The target is a pyrin domain-containing protein from Cyprinoidei, the carp-like fishes, and the sequence may cover just one domain. The site is a mostly helical surface where charged side chains surround aromatic and aliphatic ones.

Target: MAFVSEHLLAALDDLDTDKLKRFKWHLKNHYCVSSAALEKADAPDTVDLMRKRFGPEEAVKIMVEILRKMNQNHVAEQLEDKHKQGQAECSTTDPAPDGAESKPIEGKLSVQRNTNII

Starting antibody Fv: VH: EVQLVESGGGVVQPGRSLRLSCAASGFTFSKFQMHWVRQAPGKGLEWVAVISKKGNLKYYADSVKGRFTISRDNSKSTLYLQMNNLRAEDTAVYYCARRLQDYGGDYIILGDPLDYWGQGTLVTVSS VL: QSVLTQPPSVSAAPGQKVTISCSGSSSNIGSMFVSWYQQLPGTAPKLLIYDDDERASGIPDRFSGSKSGTSATLGITGLQTGDEADYYCGTEDESSRSKVFGGGTKLTVL

Co-folded model of the target and the binder:
């Protein structure tokens, strides 16, 4: 079972204080997250801001992008792998819907919700 | 400065097709996720479709899936909406709208504000 | 039928304050940022508020946004006759992976 916010938090908890500061710098300067909110944000606050801004699926993709730009590739791979596992489990239990299905991409709600792609 | 100008609206019969265009100017079009939003006469706003800045990702409202196709040509700074099998309930003013700029990769952020809107083009579907 | 519920209309006298509510669920307002739009008669919508409570460029500080739980609120103080418009909330709905708007609220300044 996938808890996106827990996976995001686990990834940021692997960063020391300096790396978390650099991660927040990327959010501010490349992803338009509010500077005022980020200045005071710890790791849980940063996860909450990312989920609010991007939604759960895009928040994972963006965190992976930033971690790789920071050469935190092991953390990025762990996050990516945990997210894919969660999507696979939800995919198999997510049958033809009452009108909210998706299929275009592997995985879950965000990939599956890309069903808006025709 | 920033301008979005929709065109291609008109009166059509049910079952027909229509293609809308939105000409963008005053900003670097290829850096922006773009949306179509419609408003039936006397009614509220209804989101229709979104396309990522490179054009690789597209989402649609359930009411238009399988009938409408959003596309873009970044070399011409133009957004398109191909509307097939039109129905009376598709009658609306269609707005082209821009998401607040970001600098990240090619993805879709549905929750972000639409900071510039065109003046719209009217599509009337009636027999 | 709108995913986000707004009152159909509100009214108040010039100089007064009004609030416009927007009710949703944990899959939208409860977890995502909310924006507010003003639509003057015969015009395209205009962004007022984004990120729950941030004013867009050029919007006077008598417009404000707030959020509590699954409900968002637009506040307008010092009402002017030029504020007569339709007001819409907007956000993402995670469960349908859609951008959604409220049904709109007509503000009348009496």
């Amino acid at each position: 079972m996938a808890f996106v916010s827990e996976h995001l938090l686990a990834a940021l908890d692997d960063l020391d204080t300096d790396k978390l500061k650099r991660f927040k710098w990327h959010l501010k300067n490349h992803y338009c997250v509010s500077s005022a909110a980020l200045e005071k944000a710890d790791a849980p606050d940063t996860v909450d801001l990312m989920r609010k801004r991007f939604g759960p699926e895009e928040a994972v993709k963006i965190m992976v992008e930033i971690l790789r730009k920071m050469n935190q590739n092991h953390v990025a791979e762990q996050l990516e792998d945990k997210h894919k596992q969660g999507q696979a489990e939800c995919s198999t239990t997510d049958p033809a819907p009452d009108g909210a299905e998706s299929k275009p991409i592997e995985g879950k709600l965000s990939v599956q919700r890309n069903t808006n792609i025709i | 400065e920033v301008q979005l100008v929709e065109s291609g609206g008109g009166v059509v019969q049910p079952g027909r097709s229509l293609r809308l265009s939105c000409a963008a100017s005053g900003f670097t079009f290829s850096k922006f996720q773009m949306h179509w939003v419609r408003q039936a006469p006397g009614k509220g706003l209804e989101w229709v479709a979104v396309i990522s800045k490179k054009g690789n990702l597209k989402y649609y409202a359930d009411s238009v899936k399988g009938r409408f196709t959003i596309s873009r040509d970044n070399s011409k700074s133009t957004l398109y909406l191909q509307m097939n099998n039109l129905r009376a309930e598709d009658t609306a003013v269609y707005y082209c709208a821009r998401r607040l700029q970001d600098y990240g990769g090619d993805y879709i952020i549905l929750g972000d504000p639409l900071d510039y809107w065109g003046q719209g083009t009217l599509v009337t579907v009636s027999s | 039928q709108s995913v986000l519920t707004q009152p159909p209309s509100v009214s108040a006298a010039p100089g007064q304050k009004v609030t416009i509510s927007c009710s949703g669920s944990s899959s939208n307002i409860g977890s995502m940022f909310v924006s507010w739009y003003q639509q003057l008669p015969g015009t395209a919508p205009k962004l007022l508020i984004y990120d729950d409570d941030e004013r867009a460029s050029g919007i006077p500080d008598r417009f404000s946004g707030s959020k509590s739980g699954t409900s968002a609120t637009l506040g307008i103080t010092g009402l002017q006759t030029g504020d007569e418009a339709d007001y819409y909330c907007g956000t993402e709905d995670e469960s349908s992976r859609s951008k959604v708007f409220g049904g709109g609220t007509k503000l009348t300044v009496l």

Numbering runs sequentially along each chain, not by an antibody scheme. Every structure here, and every gain, loss or tie, is a computed estimate rather than a measurement. Each round is compared with the parent sequence, the best design up to that point.

## Round 1: heavy-chain G104D

G104D raises predicted affinity and is carried forward. The CDR-H3 glycine offers target H30 only a backbone-to-backbone hydrogen bond. Aspartate keeps that bond, adds another and packs against H30, which probably secures this part of the loop.

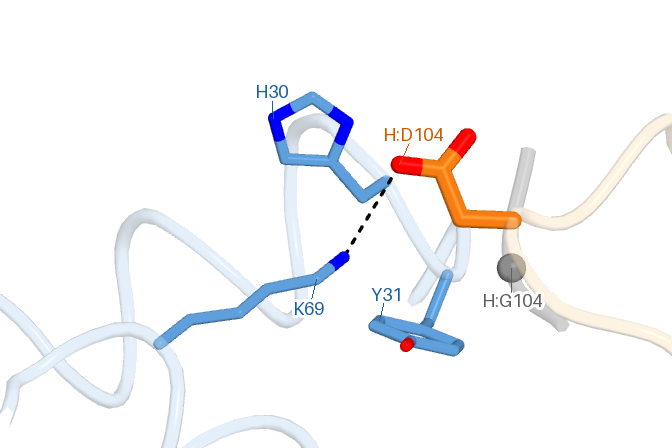
Heavy-chain G104D beside target H30, Y31 and K69, with the old side chain gray, the new one orange and target residues blue. Each close-up shows one of several predicted models, with close polar atoms joined by dashes; a bond that most other predictions lack is treated as absent in the text.

## Round 2: heavy-chain Y103S

Predicted affinity is lower with Y103S, so the parent sequence stays. The CDR-H3 tyrosine rests on target Y31, C32 and F54, whereas serine makes no lasting contact. Heavy-chain I109 also leaves target E58. Serine is probably too small and polar for this hydrophobic patch.

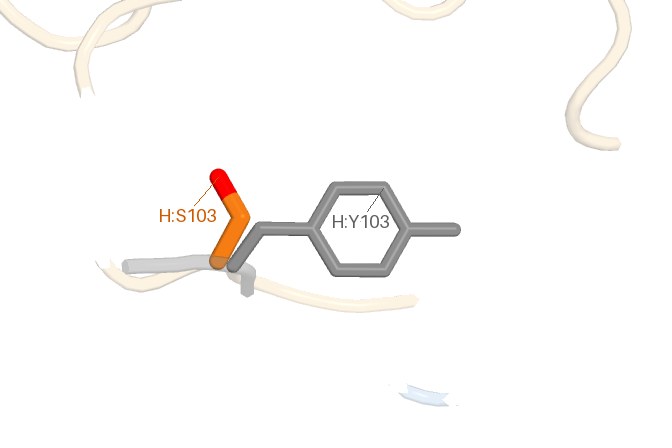
Heavy-chain Y103S, with the old binder overlaid on the new pose.

## Round 3: heavy-chain Y107R + light-chain F33Y

Y107R + F33Y leaves predicted affinity about level and is not kept. In CDR-H3, Y107 packs on target K61 and I62 and hydrogen-bonds to E65. Arginine retains I62 and forms salt bridges with target E58 and E65, but light-chain R97 loses its own bridge to E58, so the changes may cancel. In CDR-L1, either ring at 33 lies against target K52 and R53.

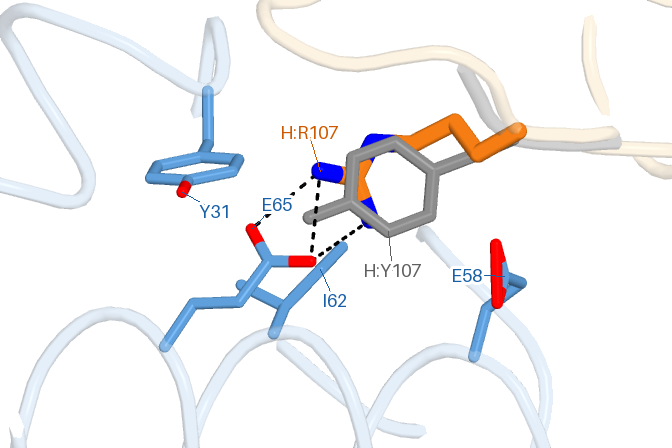
Heavy-chain Y107R near target Y31, E58, I62 and E65.

## Round 4: heavy-chain G105Y

G105Y lowers predicted affinity and is dropped. Where the CDR-H3 glycine has no steady contact, tyrosine reaches target H30, Y31, E65 and K69, hydrogen-bonding to the last. Those additions do not explain the decline. The pose shifts and light-chain R97 loses its salt bridge to target E58, so accommodating the ring may cost more than it brings.

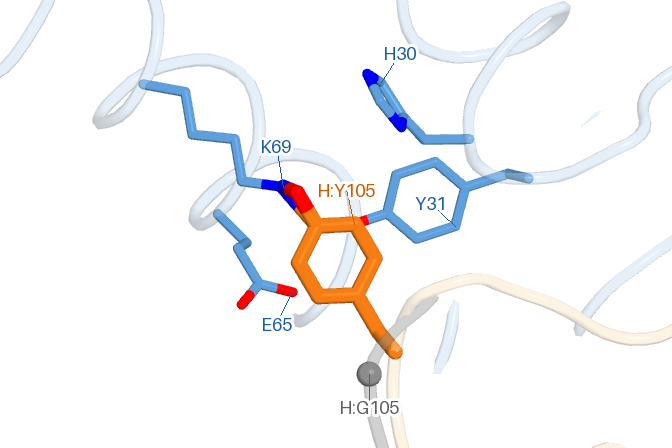
Heavy-chain G105Y among target H30, Y31, E65 and K69.

## Round 5: light-chain F33Y + E92R

With F33Y + E92R, predicted affinity is higher, and both enter the parent sequence. Y33 packs on target K52 and R53 as phenylalanine does. In CDR-L3, E92 only grazes target F54, while arginine hydrogen-bonds to its backbone and pairs with the acidic target E58. Light-chain E94 loses its salt bridge to target R51. The charge reversal is a plausible source of the gain, but neither mutation is tested alone.

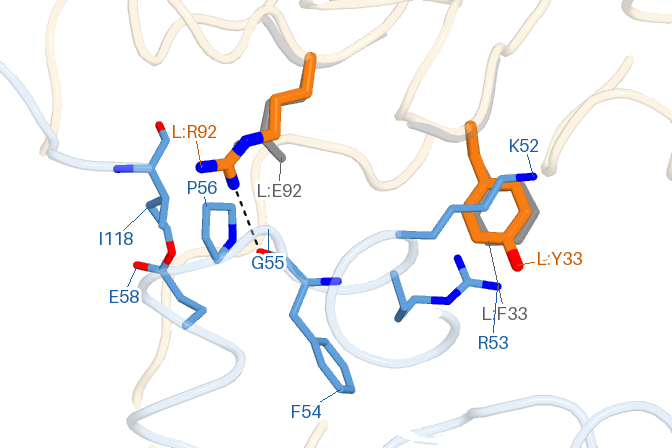
Light-chain F33Y + E92R beside target K52, R53, F54 and E58.

## Round 6: heavy-chain D104N

Predicted affinity falls with D104N, and aspartate stays. In the current parent sequence, D104 hydrogen-bonds to target H30, packs on H30 and Y31, and forms a salt bridge with K69. Asparagine still hydrogen-bonds to H30 but loses the rest, suggesting that the wider set of contacts matters.

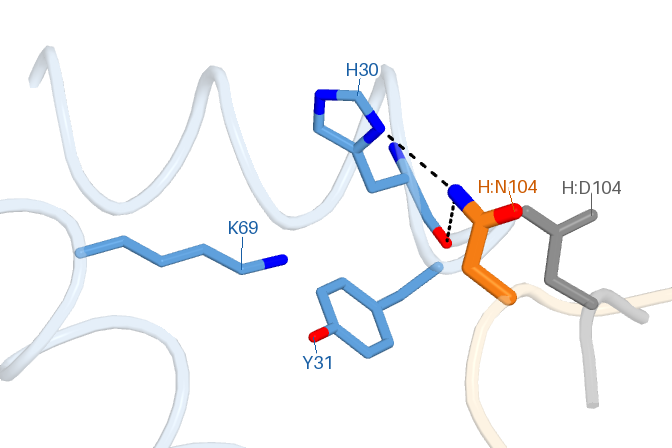
Heavy-chain D104N next to target H30, Y31 and K69.

## Round 7: heavy-chain I108F

I108F gives lower predicted affinity and is set aside. Both side chains at this CDR-H3 position merely brush target E58, so the cost seems indirect. Heavy-chain D104 loses target Y31 and K69, and heavy-chain I109 loses E58. New packing by heavy-chain Y107 on target Y31 and light-chain R92 on target G55 apparently fails to compensate.

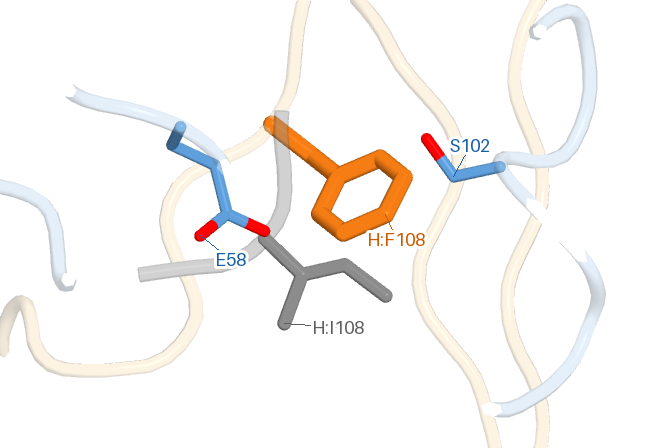
Heavy-chain I108F near target E58 and S102.

## Round 8: light-chain D51G

Predicted affinity is much lower with D51G, which is discarded. The CDR-L2 aspartate forms a salt bridge with target R53, and glycine has no side chain to offer. Light-chain D52 also loses its bridge to target K52, and heavy-chain D104 slips off target Y31. Removing an acid beside this basic patch may unsettle the wider interface.

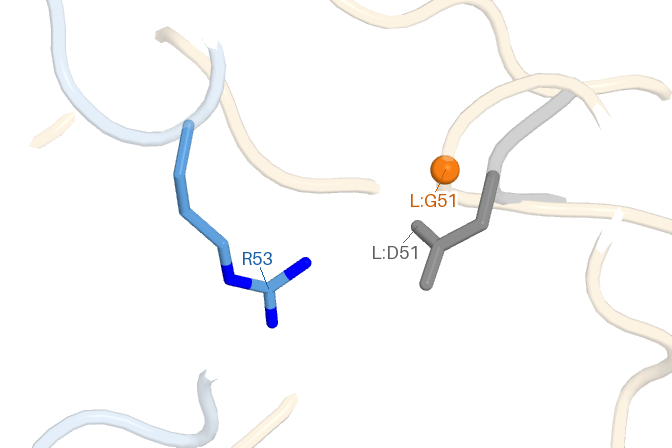
Light-chain D51G opposite target R53.

## Round 9: light-chain R92V + E94Q

R92V + E94Q sharply lowers predicted affinity and is not kept. Short, nonpolar valine cannot reproduce arginine's bonds to target E58 and the F54 backbone. Also in CDR-L3, glutamine at 94 packs on target P56 just as glutamate does. The bridge from light-chain D52 to target K52 disappears too. Losing arginine is the likelier cause, though the pair is not separated.

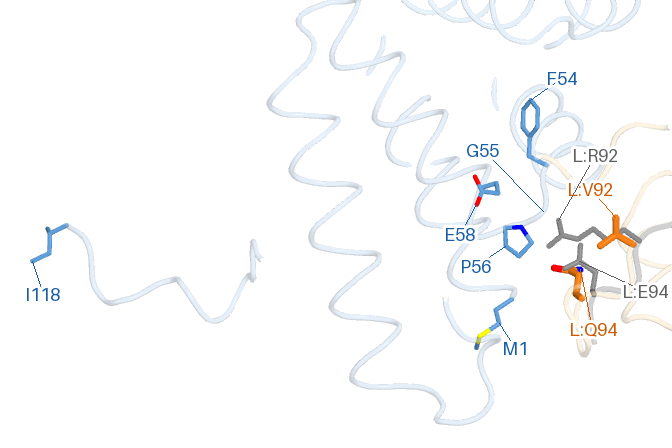
Light-chain R92V + E94Q near target F54, G55, P56 and E58.

## Round 10: light-chain M32Y

M32Y raises predicted affinity and joins the parent sequence. The CDR-L1 methionine only skims target R51, K52 and G55, whereas tyrosine settles against K52. An aromatic face suits lysine's long carbon chain and positive tip. That may outweigh two losses: heavy-chain Y103 leaves target C32, and light-chain R92 no longer bridges to target E58.

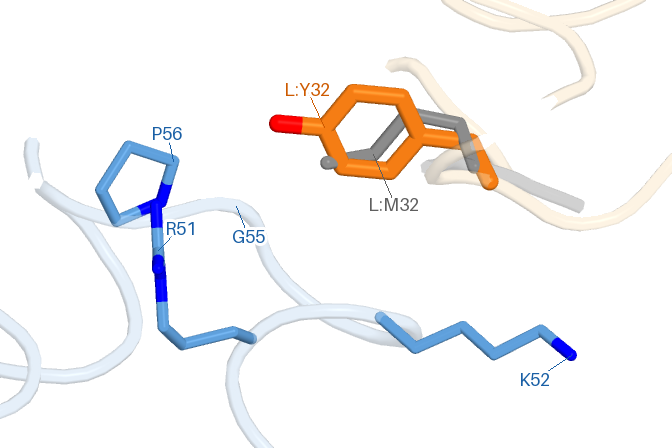
Light-chain M32Y beside target R51, K52, G55 and P56.

## Round 11: heavy-chain Y103I + light-chain D51E

Predicted affinity is higher with Y103I + D51E, and both are carried forward. Isoleucine packs on target Y31 and C32, where tyrosine now reaches only Y31. E51 keeps the negative charge but gives up the salt bridge to target R53, making only glancing contacts. Meanwhile, heavy-chain Q101 and D112 pack on R53, and light-chain R92 regains its bridge to target E58. The gain may come from this overall resettling, and neither mutation can be credited alone.

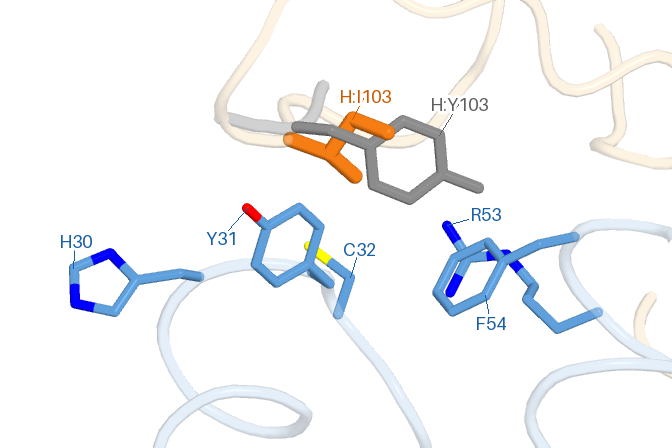
Heavy-chain Y103I near target H30, Y31, C32, R53 and F54.

## Round 12: heavy-chain D104R

Predicted affinity is essentially unchanged by D104R, so aspartate remains. Arginine preserves the hydrogen bonds to target H30 and the packing on H30 and Y31. It lies against target K69 despite their like charges, in place of the salt bridge. Set beside asparagine's result, this suggests that packing matters more here than negative charge.

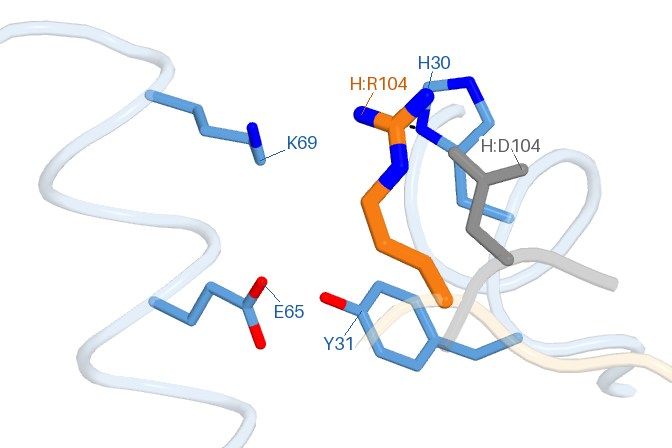
Heavy-chain D104R among target H30, Y31, E65 and K69.

## Round 13: heavy-chain D104Q + light-chain Y32D

D104Q + Y32D makes predicted affinity far lower and is dropped. The mutations replace the aspartate holding target H30, Y31 and K69 and the ring lying on target K52. The variant cannot be placed reliably on the target, so its contacts are unknown and either mutation could be responsible.

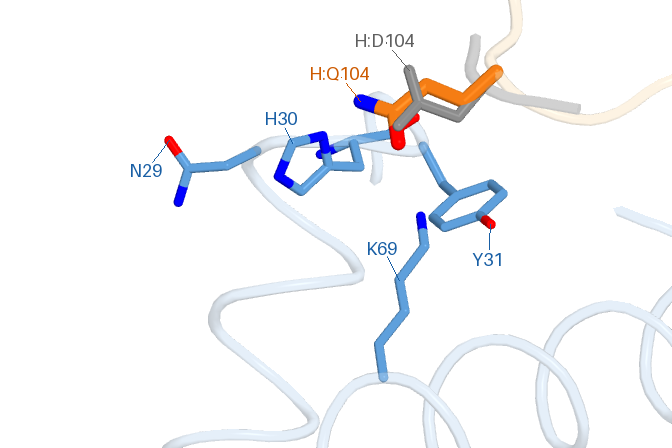
Heavy-chain D104Q near target N29, H30, Y31 and K69, with the variant overlaid on the earlier pose.

## Round 14: heavy-chain I109T + light-chain Y33D

Predicted affinity drops steeply with I109T + Y33D, and the parent sequence stands. In CDR-H3, threonine keeps isoleucine's contact with target F54 but not with E58. D33 gains a salt bridge to target K52 but loses the ring's packing on R53, while light-chain D52 loses its bridge to K52. Two packing contacts thus go with no net gain in charge pairing, which may explain the combined result.

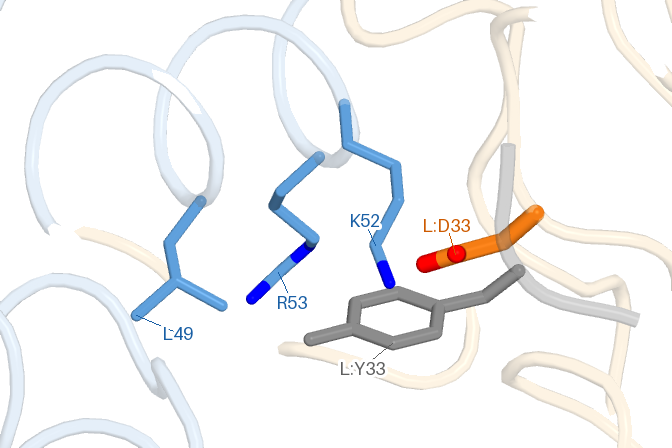
Light-chain Y33D beside target L49, K52 and R53.

## Round 15: heavy-chain D112Q + light-chain S31Q

With D112Q + S31Q, predicted affinity is lower, and neither is kept. D112 in CDR-H3 packs against target R53 and forms a salt bridge with it, while neutral glutamine hardly reaches it. Heavy-chain Q101 also loses its packing there, though light-chain E51 picks up a bridge. Position 31 in CDR-L1 only grazes target K52 either way, making the loss of D112 the likelier cause.

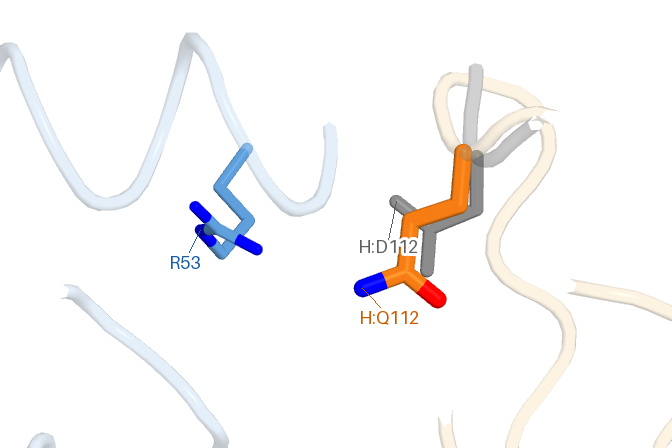
Heavy-chain D112Q opposite target R53.

## Round 16: heavy-chain D102N

D102N makes little difference to predicted affinity and is not adopted. Both residues at this CDR-H3 position make only marginal contact with target C32. The charge has no evident partner on the target, which probably makes it dispensable.

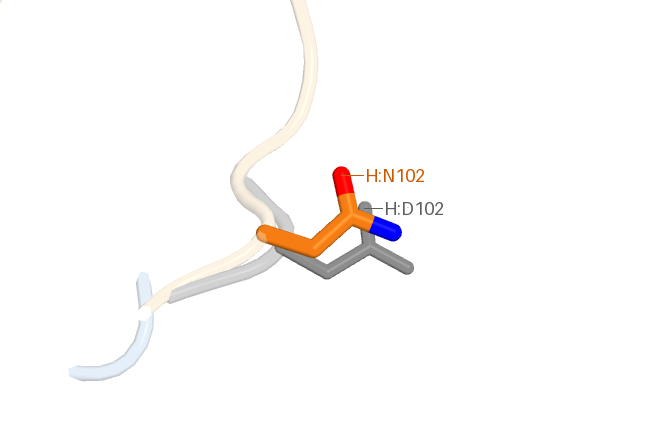
Close-up of heavy-chain D102N.

## Round 17: heavy-chain I109Q + D112M

Predicted affinity is far lower for I109Q + D112M, which is discarded. Glutamine retains target F54 but loses E58, and methionine packs on target R53 without pairing with its charge. Heavy-chain Q101 trades packing for a hydrogen bond to R53, and light-chain E51 forms a bridge to it. These apparently cannot make up the losses, though each mutation's share is unknown.

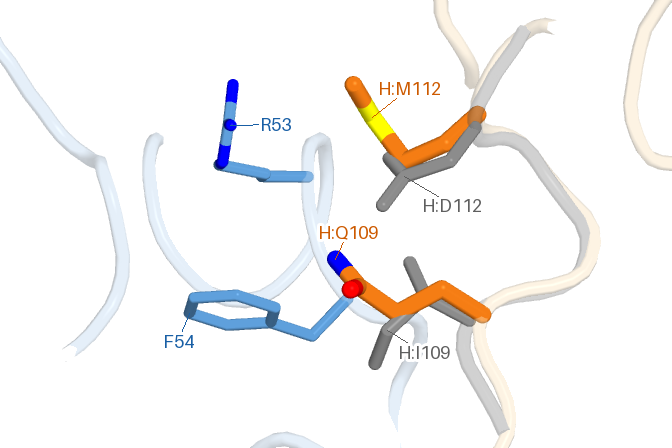
Heavy-chain I109Q + D112M beside target R53 and F54.

## The resulting design

The best design is the parent sequence from round 11, carrying heavy-chain Y103I + G104D and light-chain M32Y + F33Y + D51E + E92R. Its predicted affinity is much higher than that of the starting Fv, and its interface is modelled with confidence.

Final Fv: VH: EVQLVESGGGVVQPGRSLRLSCAASGFTFSKFQMHWVRQAPGKGLEWVAVISKKGNLKYYADSVKGRFTISRDNSKSTLYLQMNNLRAEDTAVYYCARRLQDIDGDYIILGDPLDYWGQGTLVTVSS VL: QSVLTQPPSVSAAPGQKVTISCSGSSSNIGSYYVSWYQQLPGTAPKLLIYEDDERASGIPDRFSGSKSGTSATLGITGLQTGDEADYYCGTRDESSRSKVFGGGTKLTVL

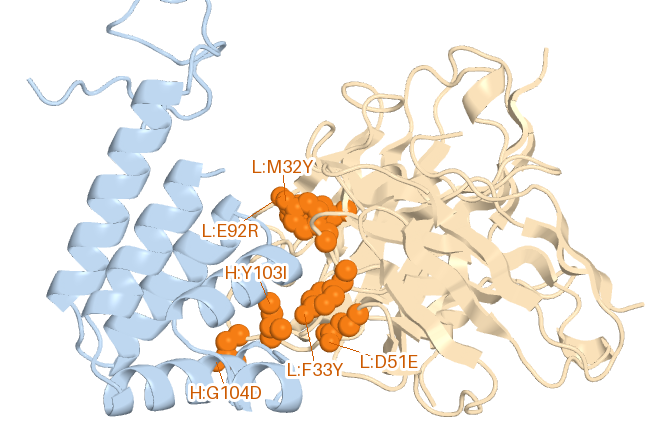
The final complex, with the target pale blue, the binder pale orange and side chains that differ from the start as orange spheres.

## What the target wants

Around target H30, Y31 and C32, the predictions favor a sizeable hydrophobic residue at heavy-chain 103 and a residue at 104 that both hydrogen-bonds and packs. Aspartate serves at 104, and arginine does about as well. Heavy-chain Y107 covers target K61, I62 and E65, while I109 covers F54 and E58. Light-chain arginine at 92 suits target E58 and the F54 backbone.

At the basic target pair K52 and R53, the predictions favor aromatic rings at light-chain 32 and 33, with acids nearby at heavy-chain 112 and light-chain 51 and 52. Heavy-chain Q101 adds packing on R53.

They disfavor serine at heavy-chain 103, asparagine at 104, tyrosine at 105, phenylalanine at 108 and glycine at light-chain 51. On evidence from paired mutations only, they also argue against polar replacements for heavy-chain I109, neutralizing heavy-chain D112 or light-chain R92, and swapping the light-chain rings for aspartate. An added contact or salt bridge does not reliably raise predicted affinity when it displaces existing ones.